Nanobody variants against a Hydrogenophilus host attachment protein

A glutamate on a helix, one turn along from a tyrosine, is the landmark of this site on the host attachment protein from Hydrogenophilus. Beside the helix runs a strand bearing an isoleucine and a pair of threonines, so the surface mixes charge, nonpolar patches and hydrogen-bonding groups. The binder is a nanobody of 125 residues. All structures and effects on binding described here are computed, and none is measured.

Target sequence, possibly one domain of the protein: MKKTWVVVANASTAKIYQALNAKGELALITTLSHPESRLRNQDLVTDKQKEHHNGGAATPHDGERISPKAVEAQRFAHEIAAYLKEGRVQQQFERLIVAAAPQFKGVLIAALDAATAKLVEKSIDKDYTQEDERTLGERLAESIRYAA

Starting nanobody: QVQLVESGGGLVQAGGSLRLSCAASGRASSIKVSGWFRQAPGKEREFVAAIRWSSGSTYYADSVKGRFTISRDNAKNTVYLQMNSLKPEDTAVYYCAAVKFGIDGVSNSLAYHYWGQGTQVTVSS

Structure prediction before any mutation:
Amino acid sequence: MKKTWVVVANASTAKIYQALNAKGELALITTLSHPESRLRNQDLVTDKQKEHHNGGAATPHDGERISPKAVEAQRFAHEIAAYLKEGRVQQQFERLIVAAAPQFKGVLIAALDAATAKLVEKSIDKDYTQEDERTLGERLAESIRYAA
Amino acid sequence: QVQLVESGGGLVQAGGSLRLSCAASGRASSIKVSGWFRQAPGKEREFVAAIRWSSGSTYYADSVKGRFTISRDNAKNTVYLQMNSLKPEDTAVYYCAAVKFGIDGVSNSLAYHYWGQGTQVTVSS
């Protein structure tokens, strides 16, 4: 079986596991946290944000500006991606299974460097960060067993 | 990117002391957590001690609390393990480990990306 890591995440918490065998037994490697993702936008905003207003109530253009909360999610995704990249470079895994909250999964996958992204065998739109290791292993056993 | 080299191991009588050093080179200033692990013959690798570089917070396995002290020298990118009141059961290969991230669970060897080659500590009775 290829060395397999499993990442489960949402915008504020990521748990990274090593698959111990093809039966789906997992060992927690670490938990990464980004509590800033739980703050409201008003708690993240500084006086610098007022410099983007053009005087009209309808500006700035919403489609051209990323909310402070989305910025924090991107920062966390990049932190997770950097951790995964170091693990890949140190040959600690050869394939990756990702399960993340639907709104965060795309952000996380986009943050992965190309070499790490190629190792993602499966991605799942579920926030499993609250699942214990046994339940998570049972949910993912088939995915772990059918390693590419 | 980061290389770790342990030194200071050797043979010592029970009750004695040793000081291990772990010199980090390369991009060593990016290290956020350093740890010491050990592995005795026929046993699994076990946690000994860890330190967070920014806060100086220290963590110890119960078997070494009160006898071992982990410390750091930011200028030299070096971590130390002062081992006092050594016992025969402290006999093991001691490994330095490091990671460039603020990991949770500093006692988990799986979370560390960089490892030294190990240094032998032998405590004779």
């Amino acid at each position: 079986m290829k060395k397999t890591w499993v990442v489960v995440a949402n915008a504020s918490t990521a748990k990274i596991y090593q698959a111990l065998n093809a039966k789906g037994e997992l060992a927690l490697i670490t938990t990464l946290s980004h509590p800033e993702s739980r703050l409201r936008n008003q708690d993240l905003v500084t006086d610098k944000q007022k410099e983007h207003h053009n005087g009209g109530a309808a500006t700035p253009h919403d489609g051209e500006r990323i909310s402070p909360k989305a910025v924090e999610a991107q920062r966390f995704a990049h932190e997770i991606a950097a951790y995964l990249k170091e693990g890949r470079v140190q040959q600690q895994f050869e394939r990756l299974i990702v399960a993340a909250a639907p709104q965060f999964k795309g952000v996380l996958i986009a943050a992965l460097d190309a070499a790490t992204a190629k190792l993602v065998e499966k991605s799942i739109d579920k926030d499993y960060t609250q699942e214990d290791e046994r339940t998570l292993g049972e949910r993912l056993a088939e995915s772990i067993r059918y390693a590419a | 990117q980061v290389q770790l080299v342990e030194s200071g191991g050797g043979l010592v009588q029970a009750g004695g002391s040793l000081r291990l050093s772990c010199a980090a080179s390369g991009r060593a200033s990016s290290i956020k957590v350093s740890g010491w692990f050990r592995q005795a013959p026929g046993k699994e690798r076990e946690f000994v001690a860890a330190i967070r570089w920014s806060s100086g917070s220290t963590y110890y396995a119960d078997s070494v609390k009160g006898r071992f002290t982990i410390s750091r020298d930011n200028a030299k990118n070096t971590v130390y393990l002062q081992m006092n009141s050594l016992k025969p059961e402290d006999t093991a290969v001691y490994y330095c480990a490091a990671v460039k991230f603020g990991i949770d669970g500093v006692s988990n060897s799986l979370a560390y990306h960089y490892w030294g080659q190990g240094t032998q500590v032998t405590v004779s009775s």

Residues are numbered sequentially along each chain, not by an antibody scheme. The starting design binds in the model through its CDR3 loop. On the helix side, the nanobody's Lys100 forms a salt bridge with the target's Glu86, Phe101 lies against Ala82, Tyr83 and Glu86, His113 touches Tyr83 and Glu86, and Tyr114 hydrogen bonds to Glu86 while resting against Gln90. On the strand side, the nanobody's Ile103 and Asp104 meet the target's Thr30 and Thr31, Asn108 hydrogen bonds to the backbone of Leu28 and Ile29, and Leu110 and Ala111 cover Ile29. The backbones of Ala111 and Tyr112 hydrogen bond to the target's Tyr83 and Gln92, respectively.

Every swap is in the nanobody's CDR3. Each variant is built on and compared with the baseline, the best design up to that point.

A111S is predicted to be neutral. Alanine touches the target's Ile29, and serine trades that nonpolar contact for a hydrogen bond to the Ile29 backbone, while keeping its own backbone bond to Tyr83. Elsewhere, the backbone of the nanobody's Asp104 loses its bond to the target's Thr30. The gains and losses seem to cancel, and the baseline keeps alanine.

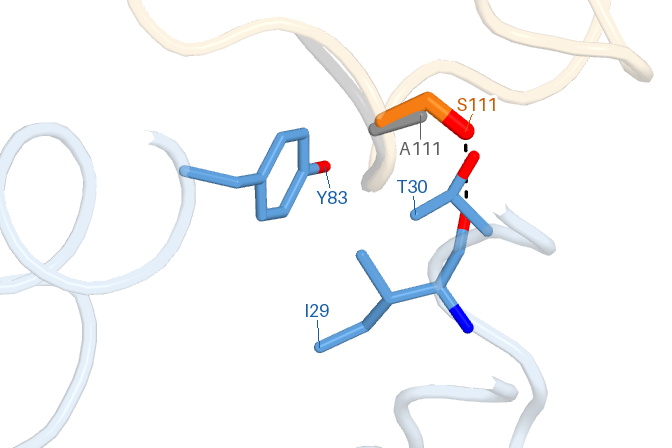
A111S beside the target's Ile29, Thr30 and Tyr83, with the old side chain in gray, the new one in orange and target residues in blue. Throughout, dashed lines are the polar contacts of just the one model drawn; only those that persist from model to model count as bonds in the text.

F101P+A111L is predicted to be strongly deleterious. The model cannot place this variant reliably, so its contacts are unknown. Proline removes the aromatic ring that covers the target's Ala82, Tyr83 and Glu86 and restricts the loop backbone, while leucine adds bulk where alanine sits close to Ile29 and Tyr83. Either swap could be responsible, and neither is kept.

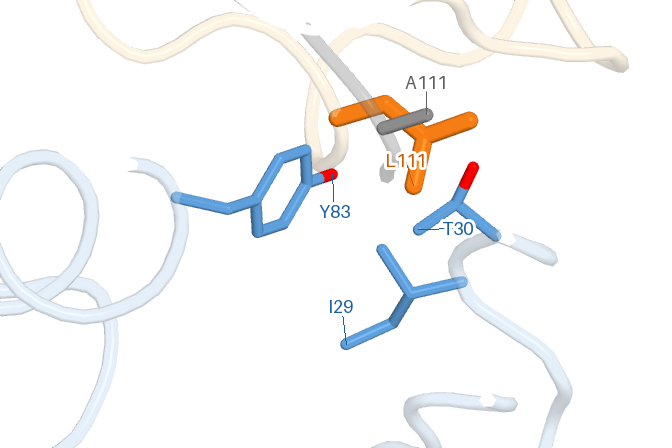
A111L with the target's Ile29, Thr30 and Tyr83.

L110V is predicted to bind worse. Leucine rests against the target's Ile29, whereas with valine the docking becomes uncertain. Both are hydrophobic, but valine is shorter and branches next to the backbone, so reach and shape probably matter here. The baseline is unchanged.

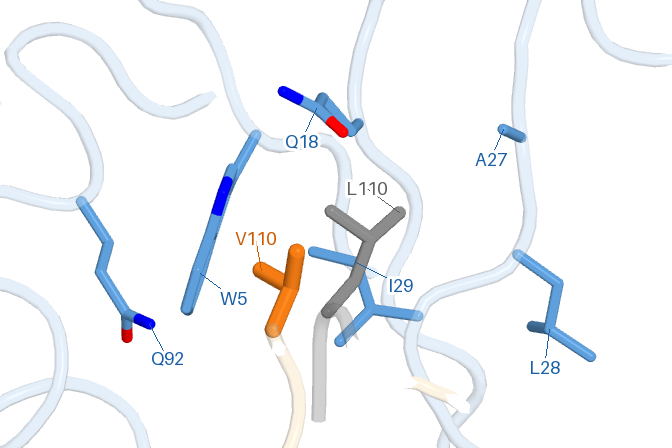
L110V among the target's Trp5, Gln18, Ala27, Leu28, Ile29 and Gln92.

K100F+L110Q is predicted to stabilize the complex. Phe100 gives up lysine's salt bridge but still lies against the target's Glu86, perhaps along the nonpolar stem of that side chain. Gln110 leaves Ile29, hydrogen bonds to the target's Gln18, and bonds through its backbone to Gln92. The nanobody's Phe101 extends its contact to Glu79 on the helix, while Ala111 loses touch with Ile29. The credit cannot be divided between the swaps, but the lysine salt bridge appears dispensable. This variant becomes the baseline.

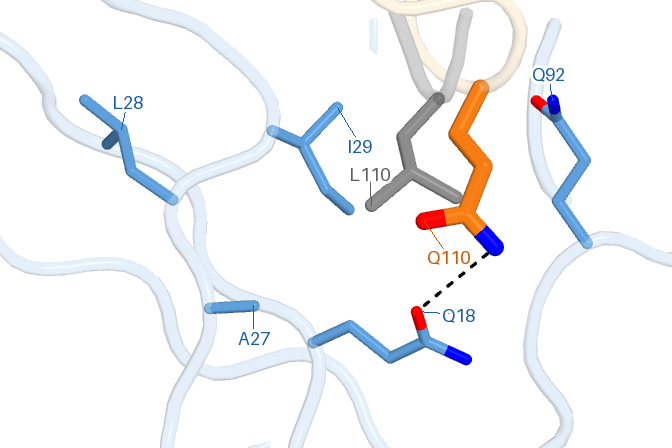
L110Q with the target's Gln18, Ala27, Leu28, Ile29 and Gln92.

G102N+Q110L is predicted to be beneficial. Restoring leucine gives up the bonds to the target's Gln18 and Gln92 and brings both Leu110 and Ala111 back against Ile29. The nanobody's Tyr114 also settles against Gln90. Gly102 only grazes the target's Thr31 and Leu32, and the asparagine replacing it has no persistent partner on the target. Covering Ile29 again is a plausible source of the gain, though Asn102 may also act through the shape of the loop. The new baseline carries K100F+G102N, with leucine at 110 as at the start.

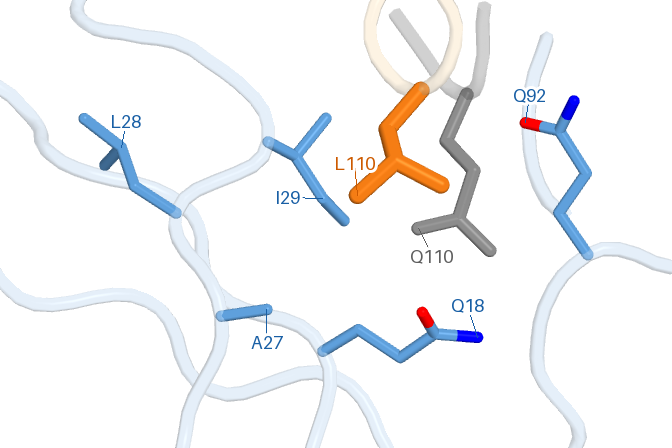
Q110L with the target's Gln18, Ala27, Leu28, Ile29 and Gln92.

With F101G+Y114T, the nanobody is predicted to bind far worse, and no dependable bound arrangement emerges. In the baseline, Phe101 spans the target's Glu79, Ala82, Tyr83 and Glu86, and Tyr114 bonds to Glu86 and leans on Gln90. Glycine has no side chain to cover the helix, and threonine's hydroxyl has much less reach than tyrosine's. Losing both rings probably strips away much of the hold on the helix. The variant is dropped.

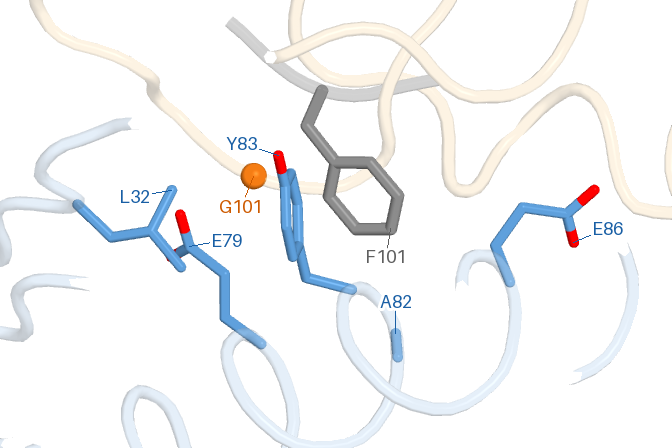
F101G facing the target's Leu32, Glu79, Ala82, Tyr83 and Glu86.

A111W+Y114K is predicted to destabilize the complex severely, leaving its geometry unresolved. Tryptophan is likely too large for the place alanine occupies by the target's Ile29 and Tyr83. Lysine at 114 could in principle pair with Glu86, but it lacks the flat ring that meets Gln90. Whatever that charge offers, it does not rescue the combination, and the baseline stands.

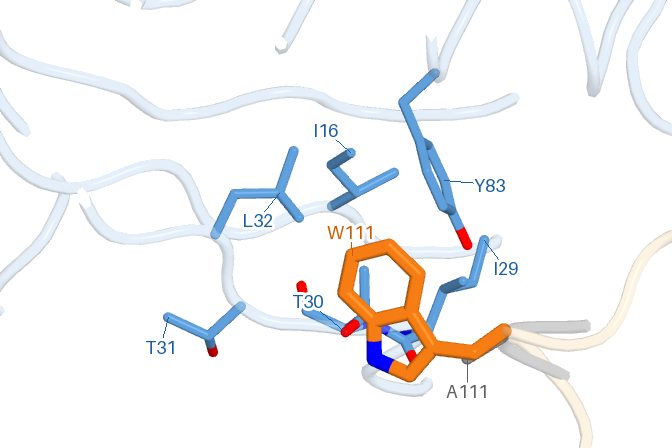
A111W laid onto the baseline's pose, with the target's Ile16, Ile29, Thr30, Thr31, Leu32 and Tyr83.

A large deleterious effect is predicted for L110P+Y112I, which has no trustworthy placement on the target. Proline takes away leucine's reach toward the target's Ile29 and removes a backbone NH. Tyr112 bonds to the target's Gln92 through its backbone, which isoleucine could do too, but the new side chains may bend this stretch of the loop out of register. Neither swap is carried forward.

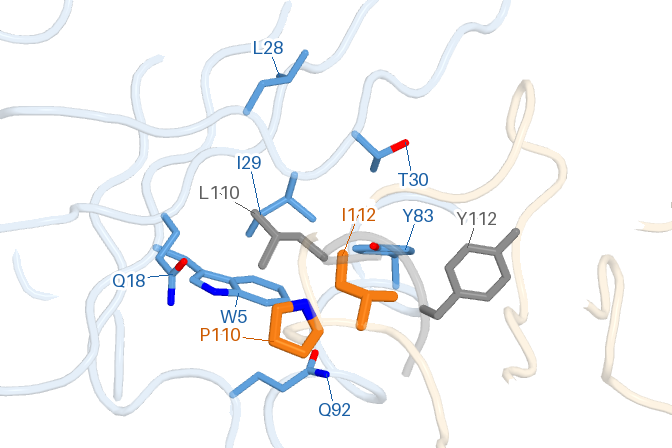
L110P+Y112I laid onto the baseline's pose, with the target's Trp5, Gln18, Leu28, Ile29, Thr30, Tyr83 and Gln92.

F101G+Y112H is predicted to bind much worse, again without a well-defined complex. Histidine keeps a ring at 112 and could in principle preserve the backbone bond to the target's Gln92. Glycine at 101 removes the side chain that covers the helix from Glu79 to Glu86. That makes F101G the likelier cause, although it is not tested alone. The baseline stays as it is.

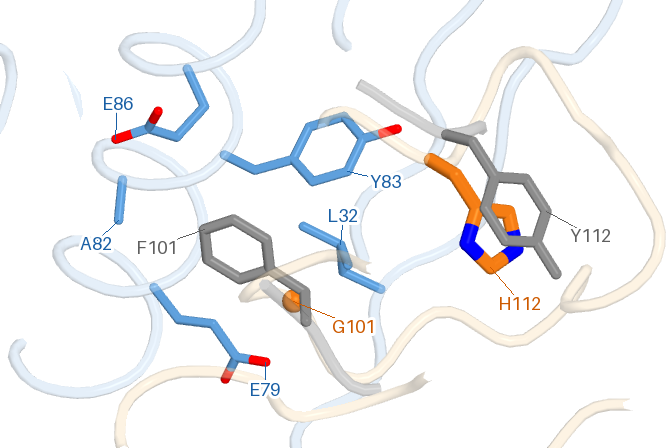
F101G+Y112H, shown with the target's Leu32, Glu79, Ala82, Tyr83 and Glu86.

L110F is predicted to be strongly deleterious. Phenylalanine touches the target's Ile29 just as leucine does, so the contacts do not explain the loss. A broad, rigid ring may simply fit less well beside the strand. Taken with L110V, this suggests that being hydrophobic is not enough at 110, and leucine is retained.

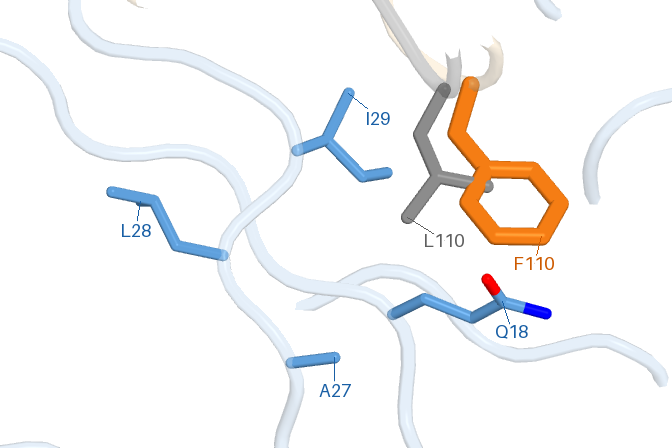
L110F next to the target's Gln18, Ala27, Leu28 and Ile29.

For F100I+Y114I, the prediction is a greatly destabilized complex whose contacts cannot be read with confidence. Both baseline residues meet the target's Glu86, Phe100 by lying against it and Tyr114 by a hydrogen bond. Isoleucine cannot make that bond or offer a flat face to Gln90, and at both positions it is shorter than the side chain it replaces. The surroundings of Glu86 may need longer reach. Both swaps are discarded.

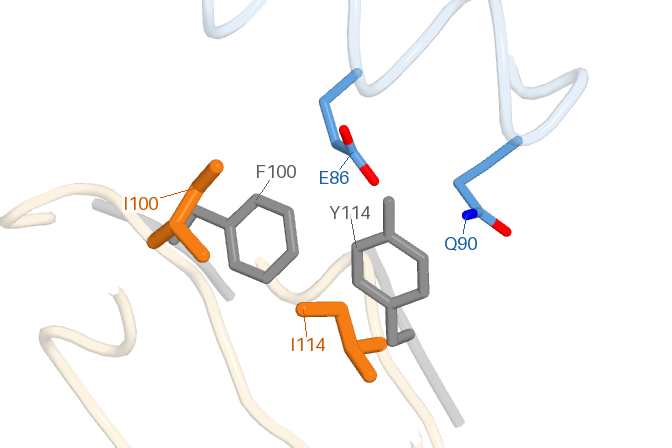
F100I+Y114I with the target's Glu86 and Gln90.

G105N is predicted to bind better. Neither glycine nor asparagine makes lasting contact with the target, and the change shows up next door. The nanobody's Asp104 exchanges its backbone bond to the target's Thr30 for side-chain hydrogen bonds to Thr30, Thr31 and the Thr31 backbone. Replacing a flexible glycine may shape the loop so that the carboxylate faces the threonines, whose hydroxyls are good partners for it. The swap joins the baseline, which now carries K100F+G102N+G105N.

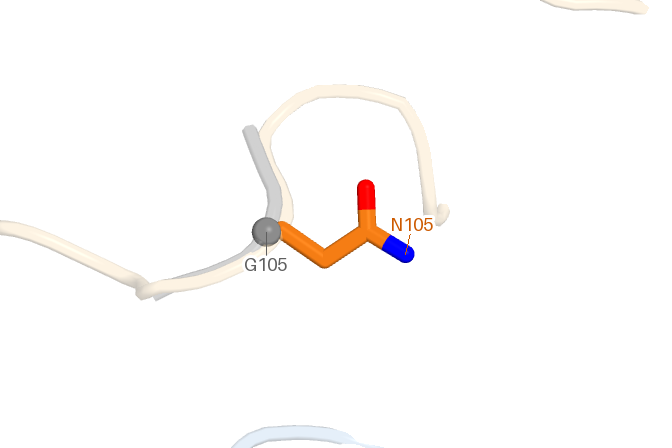
G105N, with no target residue close enough to be drawn.

D104N+A111L is predicted to destabilize the complex substantially, and the model no longer settles on a binding mode. Asparagine is about the size of aspartate but uncharged, and it turns one acceptor oxygen into a donor group, which could upset the bonds to the target's Thr30 and Thr31. Leucine at 111 may again crowd Ile29 and Tyr83. Because A111L also appears in an earlier unfavorable pair, the need for aspartate remains unproven. The baseline holds.

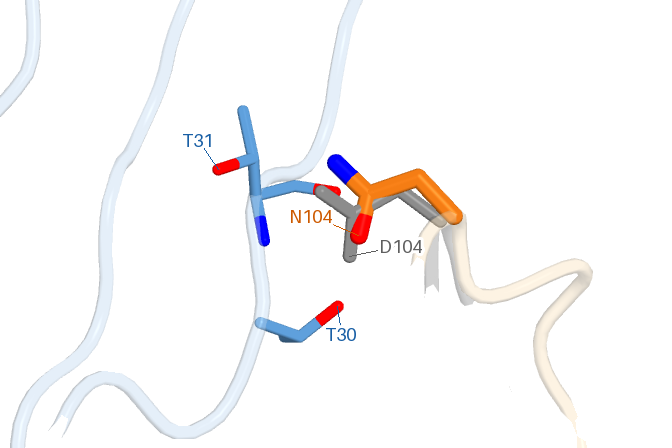
D104N laid onto the baseline's pose, with the target's Thr30 and Thr31.

Far worse binding is predicted for F101S+L110G. Ser101 keeps contact with the target's Tyr83 but loses Glu79, Ala82 and Glu86, and Gly110 only brushes Ile29 and Tyr83. The loop seems to resettle: the nanobody's Val99 meets Tyr83, His113 meets Gly87, and Asp104 trades its side-chain bonds to the threonines for a backbone-to-backbone bond with Thr31. These new contacts apparently cannot make up for the lost cover on both helix and strand, and the variant is set aside.

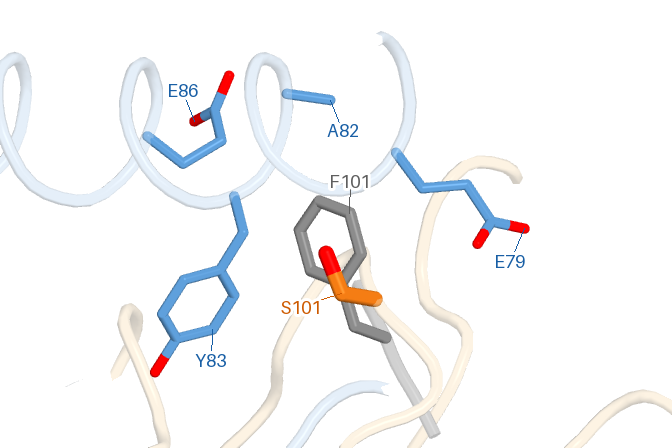
F101S facing the target's Glu79, Ala82, Tyr83 and Glu86.

D104Y+L110Y is predicted to be highly deleterious, with no reliable docking. Tyrosine at 104 replaces the compact carboxylate bonded to the target's Thr30 and Thr31 with a bulky ring. At 110 it places an aromatic group by Ile29, where phenylalanine alone is already predicted to be very costly. Both may be too large for the strand side of the site, and neither is adopted.

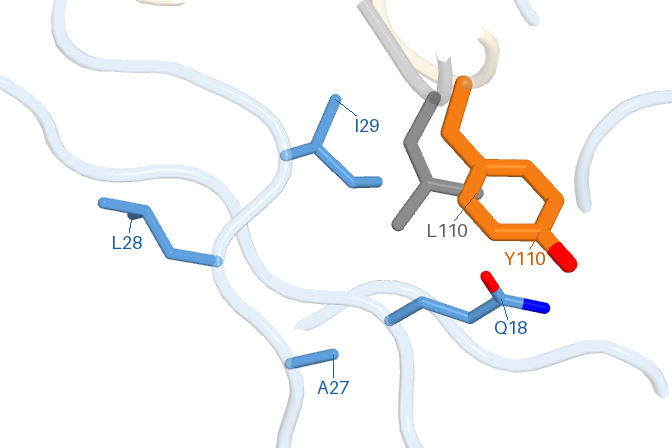
L110Y next to the target's Gln18, Ala27, Leu28 and Ile29.

The best design overall is K100F+G102N+G105N, which is predicted to bind far better than the start and has a confidently modelled interface.

Final nanobody: QVQLVESGGGLVQAGGSLRLSCAASGRASSIKVSGWFRQAPGKEREFVAAIRWSSGSTYYADSVKGRFTISRDNAKNTVYLQMNSLKPEDTAVYYCAAVFFNIDNVSNSLAYHYWGQGTQVTVSS

CDR3 still supplies most of the contacts, and His113 now also hydrogen bonds to the backbone of the target's Tyr83. Outside that loop, the nanobody's Arg27 in CDR1 forms a salt bridge with the target's Glu86, and its framework Gln1 hydrogen bonds to Gln90.

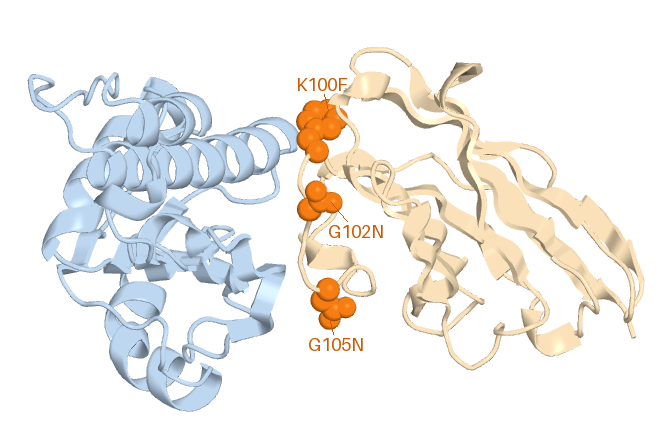
The whole final complex, with the target in pale blue, the nanobody in pale orange and the side chains that differ from the start as orange spheres.

On the target's helix, the predictions favor aromatic cover: Phe101 across Glu79, Ala82, Tyr83 and Glu86, Phe100 and His113 beside Glu86, and Tyr114 bonding to Glu86 while resting on Gln90. A positive charge at 100 is not required. Every variant that replaces Phe101 or Tyr114 is predicted to bind far worse, though each also carries a second swap.

Along the target's strand, the predictions favor a close fit. Ile29 is best served by leucine at 110 and a small residue, alanine or serine, at 111. Glutamine at 110 appears workable through other partners, but valine, aromatic rings, proline and glycine are best avoided there, as is bulk at 111. The favored design also keeps Asn108 bonded to the strand backbone, the backbone of Tyr112 bonded to Gln92, and Asp104 facing Thr30 and Thr31. It has asparagine in place of glycine at 102 and 105, and at 105, where the swap is tested alone, the predicted gain seems to come from positioning the neighboring aspartate.